Our starting design is a nanobody of 122 residues, and it sits across the strands and neighbouring loops of its target, a lipid/polyisoprenoid-binding YceI-like domain-containing protein from Verrucomicrobiota.

Here is the target: MKLSLCLFCLMAGSALADTSRWSGTSAISFDGTSTLHDWGGKVAAKPFATTVTTDAAGNPTRVEAIVTVEVAKMDTAEAKRDENMLKAMQATAYPLITGVIDTPFTALHQGDAVPVTLPLKLNMLGKTQTLTGRISHWQQQGDKASFDLDFELSLKKSDIKVPSVLLIIRVGDTIKVHAAVSLKRNPS

And here is the starting nanobody: QVQLQESGGGLVQAGGSLRLSCAAAGRTSSIYTMGWFRQAPGKEREFVGTMQFRSGFKYYADSVKGRFIISRDNAKNTVYLQMNSLKPEDTAVYYCAALAYVRGSDPLYWYWGQGTQVTVSS

Predicted starting complex, target first:
Amino acid sequence: MKLSLCLFCLMAGSALADTSRWSGTSAISFDGTSTLHDWGGKVAAKPFATTVTTDAAGNPTRVEAIVTVEVAKMDTAEAKRDENMLKAMQATAYPLITGVIDTPFTALHQGDAVPVTLPLKLNMLGKTQTLTGRISHWQQQGDKASFDLDFELSLKKSDIKVPSVLLIIRVGDTIKVHAAVSLKRNPS
Amino acid sequence: QVQLQESGGGLVQAGGSLRLSCAAAGRTSSIYTMGWFRQAPGKEREFVGTMQFRSGFKYYADSVKGRFIISRDNAKNTVYLQMNSLKPEDTAVYYCAALAYVRGSDPLYWYWGQGTQVTVSS
């Protein structure tokens, strides 16, 4: 099973510890629609940790990460759209978008050795969406791993009221999110 | 539900130190992370730093890294913010915050304290 090789690489440096800590970064893009044009933006997540819990035999059992995005740092490449987005997101009251991963390690797999899913909860505007992200392009060598993560979120489920232009242009409810994720295992 | 009580704010001279405390009560076992935010007059609320409860991992905003230290006292369910080498631009209302799930399993929610004023005089 190819999972055993990937798991062994993750655990190579933590034989005596009950956790393995990985430093993470992510470049995030998001894409939306409207009745006139598609639109999109980019943001870098704040650096984060990923913690992999192991049992006494060194097998991974649980993964946890808390990933945050500062709303004020999101960039749609247009100043007026950025301004409208900050207002719609109520950035003063809700300055962070937070993704929480806290799941049994087995939930990352669909019967394959490499991860294909990532259960997560997204808190945005004080509302939670429970999502399952799709993992692709998983690569791992020694103390480094990288992958792409894709999921959709709903503006309506977050109670976001998006301004319409002249009551003619409406923003679509579904936002497609793409995250390029890089992880590096911390020295023990 | 989680309730947060902040203390330790006050007036301090530039270059000085101050320690804020945040006591958590209620369903503290539901907390994923606790941290500190701040808001200066006329500015947006700014992330200061967080600590994940299970791992102890700490992350700080660049503006405070190396000067501020988050710590936790598990026996008292209390998180601290040690602020060293304070500057006038650190003047703000400081908020303790906790990210936790709500009973019934689904939603995550940020619980906020009421804030404590920190004023750094030049």

Every structure and outcome I describe is computed, and none is measured. Residues are numbered sequentially along each chain, without an antibody scheme.

The binder's CDR1 lays Y32 against the target's I66, V100 and D102. CDR2 covers the target's K46 to A49 and reaches R21, E64 and I66. CDR3 meets the strands carrying the target's T98, N123 and T128, while framework residues F37 and F47 lean on its L96. Each variant is made from the best design so far, which I call the template.

We begin with two CDR2 swaps, S to D at position 55 and Y to M at position 59. S55 makes a backbone hydrogen bond with the target's R21, and Y59 rests on its K46 and P47. For this binder, the pair is predicted to hinder binding. No reliable bound arrangement emerges, so I cannot say which swap is responsible.

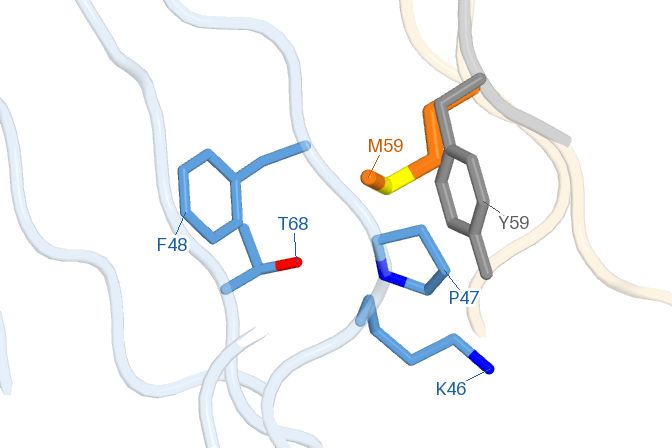
Y to M at position 59 is overlaid on the template's pose near target K46, P47, F48 and T68, with the old side chain gray, the new one orange and target residues blue. In every panel, a dashed line is a polar contact in that particular model; a bond that most other predictions lack is treated as absent in the text.

Next come F to L at position 57, in CDR2, and D to Y at position 106, in CDR3. F57 lies against the target's F48 and A49, while D106 only grazes its K121 and T128. Predicted affinity goes down. The binder's placement becomes uncertain; losing the aromatic ring may matter, but the two effects are entangled.

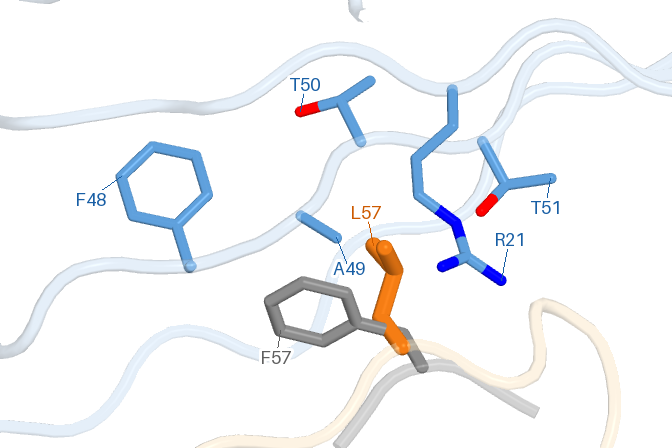
F to L at position 57 is overlaid on the template's pose near target R21, F48 and A49.

Now take F to R at position 57 with Y to P at position 59. Between them, the two original rings cover the target's K46 to A49. My read of the prediction is a loss in affinity, and there is no dependable structure to inspect. Arginine puts charge where a nonpolar ring sat, and proline constrains the backbone, so either could be at fault.

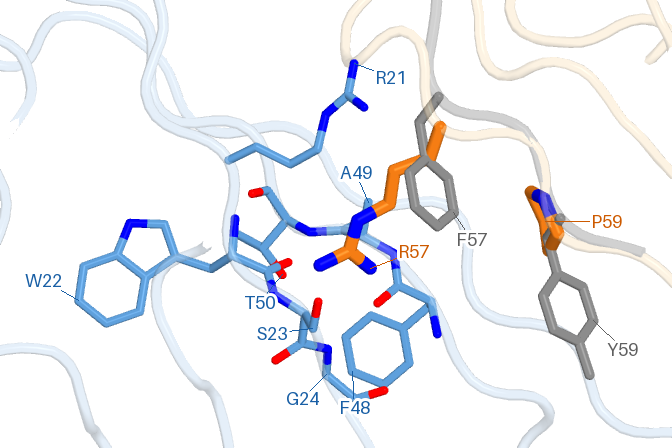
F to R at position 57 and Y to P at position 59 are overlaid on the template's pose near target R21, F48 and A49.

In CDR3, we try P to D at position 107 and Y to A at position 109. P107 brushes the target's T128, and Y109 just reaches its N123 and G126. The computed verdict is an improved binder, and it becomes the template. D107 now sits against T128, A109 keeps a faint contact with N123, and the binder's R54 picks up the target's T51. Aspartate may suit the polar threonine, or shedding a little-used ring may let the loop settle; neither swap is tested alone.

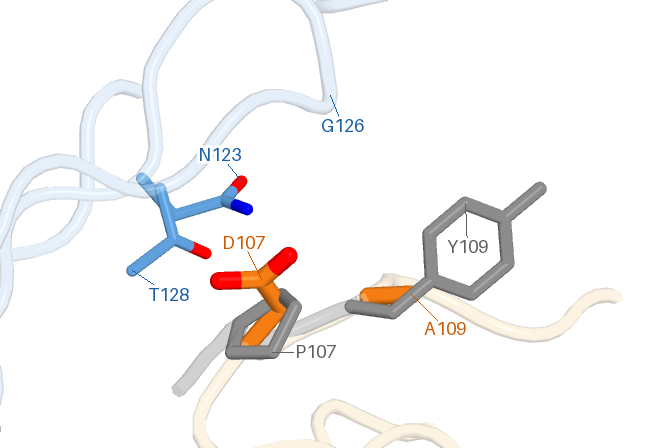
P to D at position 107 and Y to A at position 109 appear with target N123, G126 and T128.

Over in CDR1, consider Y to L at position 32. In this template, the tyrosine touches the target's E64, I66, V100 and D102, and hydrogen-bonds to D102. The modelled complex binds about as tightly as the template, so we keep tyrosine. L32 retains only V100. Elsewhere, the binder's E44, R54 and L99 lose contacts with the target's T92, T51 and T98, respectively. The contacts do not explain why these losses cost so little.

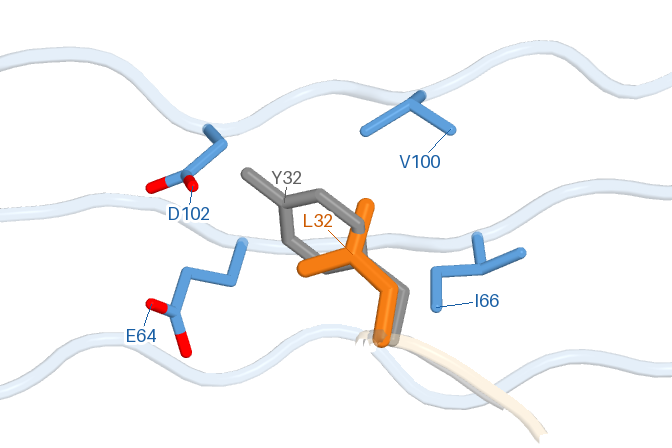
Y to L at position 32 appears with target E64, I66, V100 and D102.

What about F to V at position 57, by itself? The ring here spans the target's P47, F48 and A49. When valine is introduced, the predicted complex is far weaker, and the binder finds no convincing placement. A short, branched side chain probably cannot cover the stretch that a flat ring does.

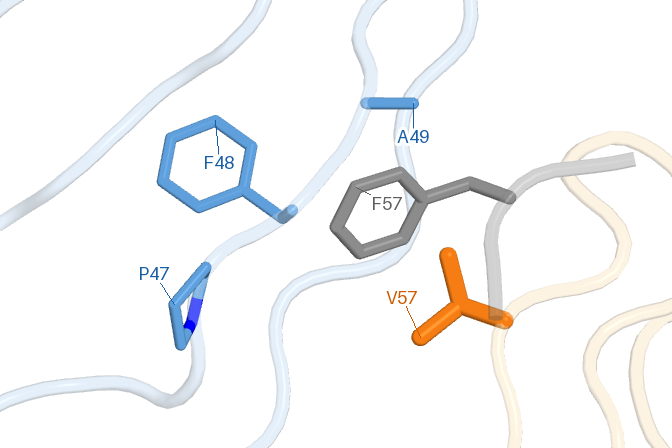
F to V at position 57 appears with target P47, F48 and A49.

Two residues along, we swap Y to W at position 59, where tyrosine lies on the target's K46 and P47. For this binder, tryptophan is expected to hinder binding. It keeps both contacts and adds the target's T68, while the binder's R54 loses T51. The larger ring may nudge CDR2 out of position, so touching more of the target need not mean fitting better.

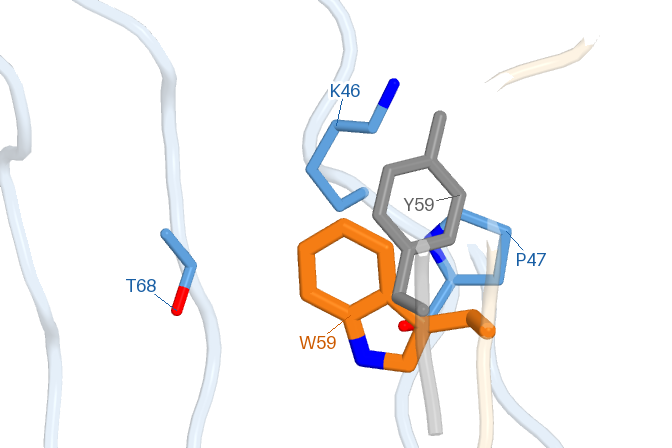
Y to W at position 59 appears with target K46, P47 and T68.

Also in CDR2 is R to T at position 54. The arginine presses against the target's T51 and E64 and forms a salt bridge with E64. Predicted affinity drops steeply, leaving no trustworthy bound structure. Threonine has neither arginine's reach nor its positive charge, so the likely cost is the pairing with that glutamate.

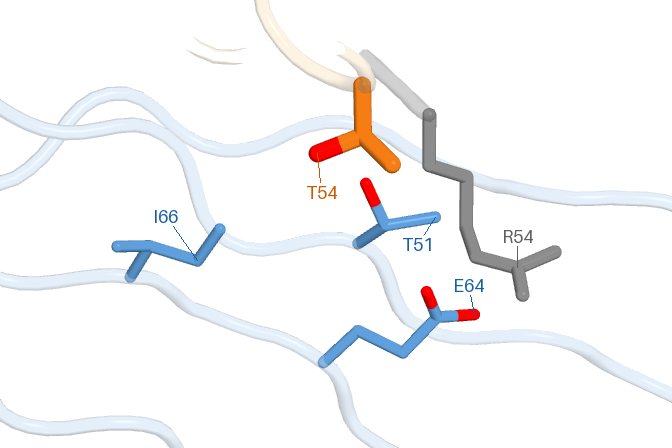
R to T at position 54 appears with target T51, E64 and I66.

Another variant combines R to T at position 54 with Y to N at position 32. Both original residues touch the target's E64, and Y32 also covers its I66, V100 and D102. I read this prediction as a large loss in affinity, again without a settled placement. The swap at 54 is damaging enough alone to account for it, and asparagine offers no evident rescue.

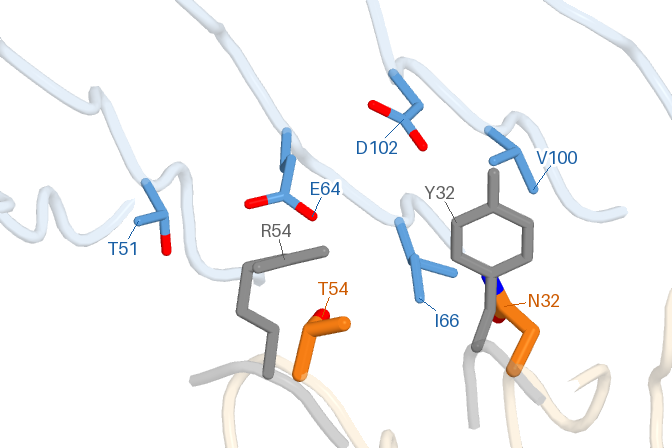
Y to N at position 32 and R to T at position 54 appear with target T51, E64, I66, V100 and D102.

Now we swap T to L at position 33, in CDR1, where threonine hardly reaches the target's I66. The computed verdict is a better binder, and we carry it forward as the template. L33 nestles against I66, plausibly because a longer, nonpolar side chain closes the gap to that hydrophobic strand residue. Elsewhere, the binder's R45 meets the target's T92, and its R54 and D62 gain salt bridges to the target's D102 and K73, respectively. The binder's E44 loses its hydrogen bond to T92, and R54 leaves the target's T51.

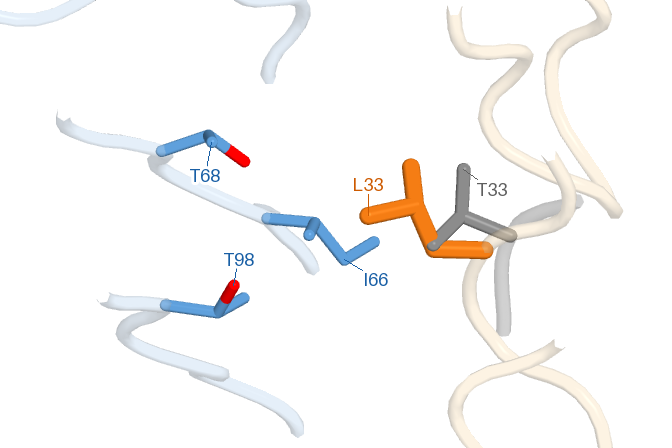
T to L at position 33 appears with target I66, T68 and T98.

Back in CDR2, we try Q to W at position 52. The glutamine lies against the target's I66 and hydrogen-bonds to its backbone. This variant is predicted to bind far less tightly than the template, and it cannot be placed with confidence. Tryptophan is probably too bulky here, and unlikely to reproduce the amide's hydrogen bond.

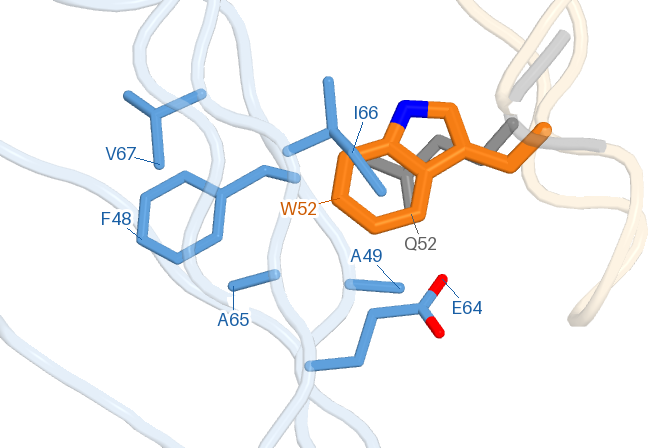
Q to W at position 52 is overlaid on the template's pose near target F48, A49, E64 and I66.

Then we have S to Y at position 55 with L to T at position 99, in CDR3. S55 has its backbone hydrogen bond with the target's R21, and L99 rests on the target's T98 and N123. With both introduced, the modelled complex is much weaker, and its geometry is unresolved. Tyrosine might crowd the CDR2 turn, or threonine might leave a gap beneath CDR3; we cannot separate the two.

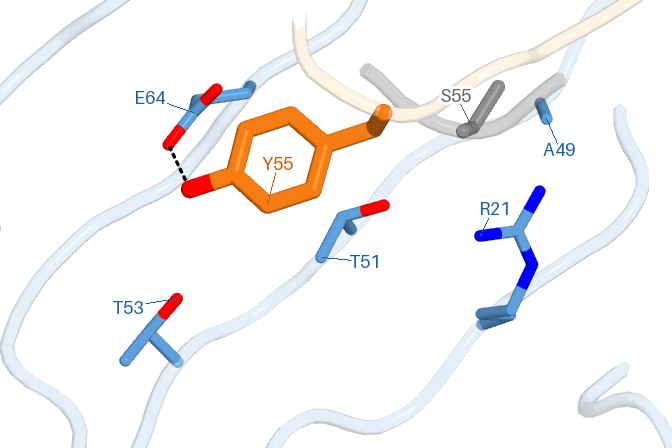
S to Y at position 55 appears with target R21, A49, T51 and E64.

Consider F to Y at position 57, which adds a hydroxyl to the ring lying on the target's P47, F48 and A49. For this binder, that is predicted to hinder binding. Y57 keeps the same neighbours, but the salt bridge from the binder's D62 to the target's K73 disappears. The hydroxyl may be awkward to accommodate, though the local contacts give no clear explanation.

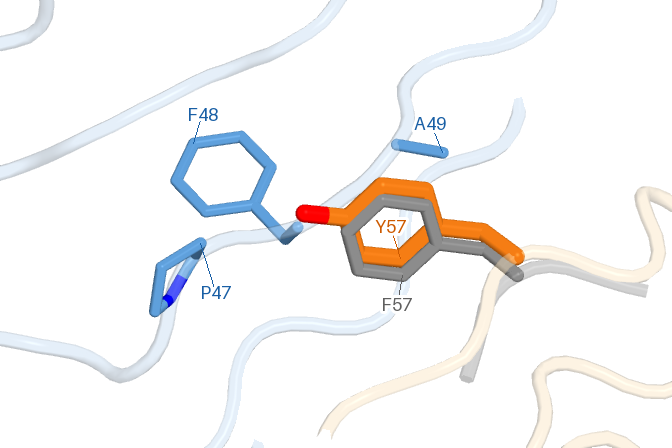
F to Y at position 57 appears with target P47, F48 and A49.

In CDR1, we swap L to F at position 33, where leucine sits against the target's I66. Predicted affinity falls sharply, and no credible bound arrangement remains. With threonine scarcely reaching and leucine making contact, I infer a limited space that a rigid aromatic ring overfills.

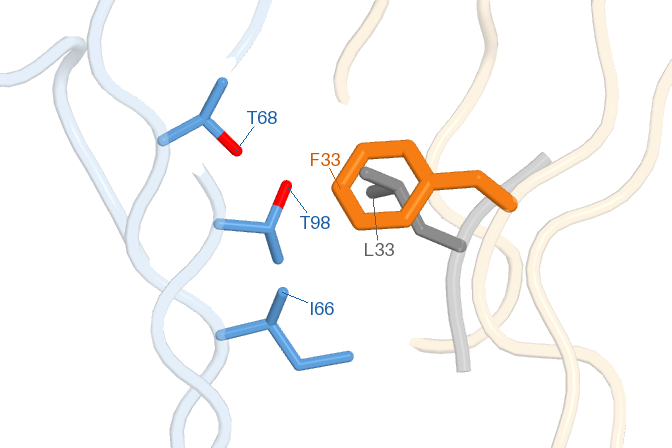
L to F at position 33 appears with target I66, T68 and T98.

Now take Y to S at position 59, removing the ring that rests on the target's K46 and P47. My read of the prediction is a gain in affinity, and this variant becomes the template. Serine only skims those residues, but the binder's neighbouring Y60 gains a backbone hydrogen bond with K46. A small side chain may let the backbone approach, which would also fit tryptophan's poorer showing. Methionine and proline came with other swaps, so they tell us little.

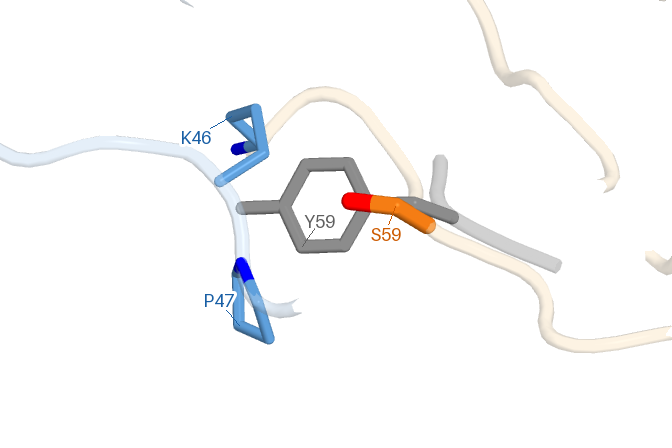
Y to S at position 59 appears with target K46 and P47.

That is the best design overall, with a confidently modelled interface and far better predicted binding than the start. It carries T to L at position 33, Y to S at position 59, P to D at position 107 and Y to A at position 109.

Here is its sequence: QVQLQESGGGLVQAGGSLRLSCAAAGRTSSIYLMGWFRQAPGKEREFVGTMQFRSGFKSYADSVKGRFIISRDNAKNTVYLQMNSLKPEDTAVYYCAALAYVRGSDDLAWYWGQGTQVTVSS

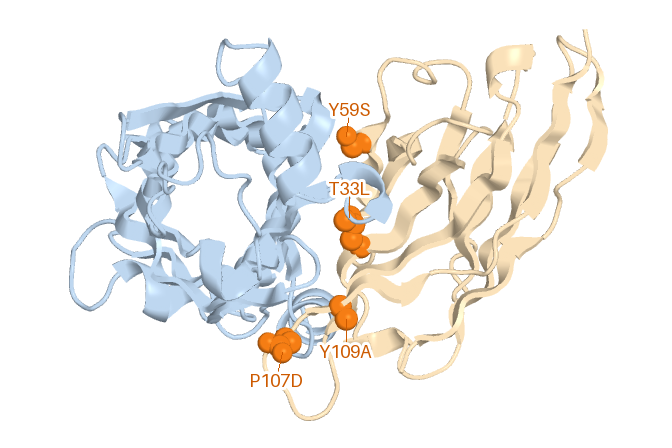
The whole final complex shows the target in pale blue and the binder in pale orange, with side chains that differ from the start as orange spheres.

So what does this target want from a binder? The predictions favor a CDR2 with phenylalanine at 57 over the target's P47 to A49, arginine at 54 paired with its E64, and glutamine at 52 hydrogen-bonding to the backbone of its A49 and I66. They favor a medium-sized aliphatic residue at 33 against I66, a small one at 59, and aspartate at 107 together with alanine at 109. Position 32 accepts tyrosine or leucine. The binder's F37, F47, S55, L99, L108 and W110 also support the modelled interface, though none is tested alone. What the predictions discourage is bulky rings at 33 and 52, tryptophan at 59, giving up the long, charged side chain at 54, and replacing the phenylalanine at 57, even with tyrosine.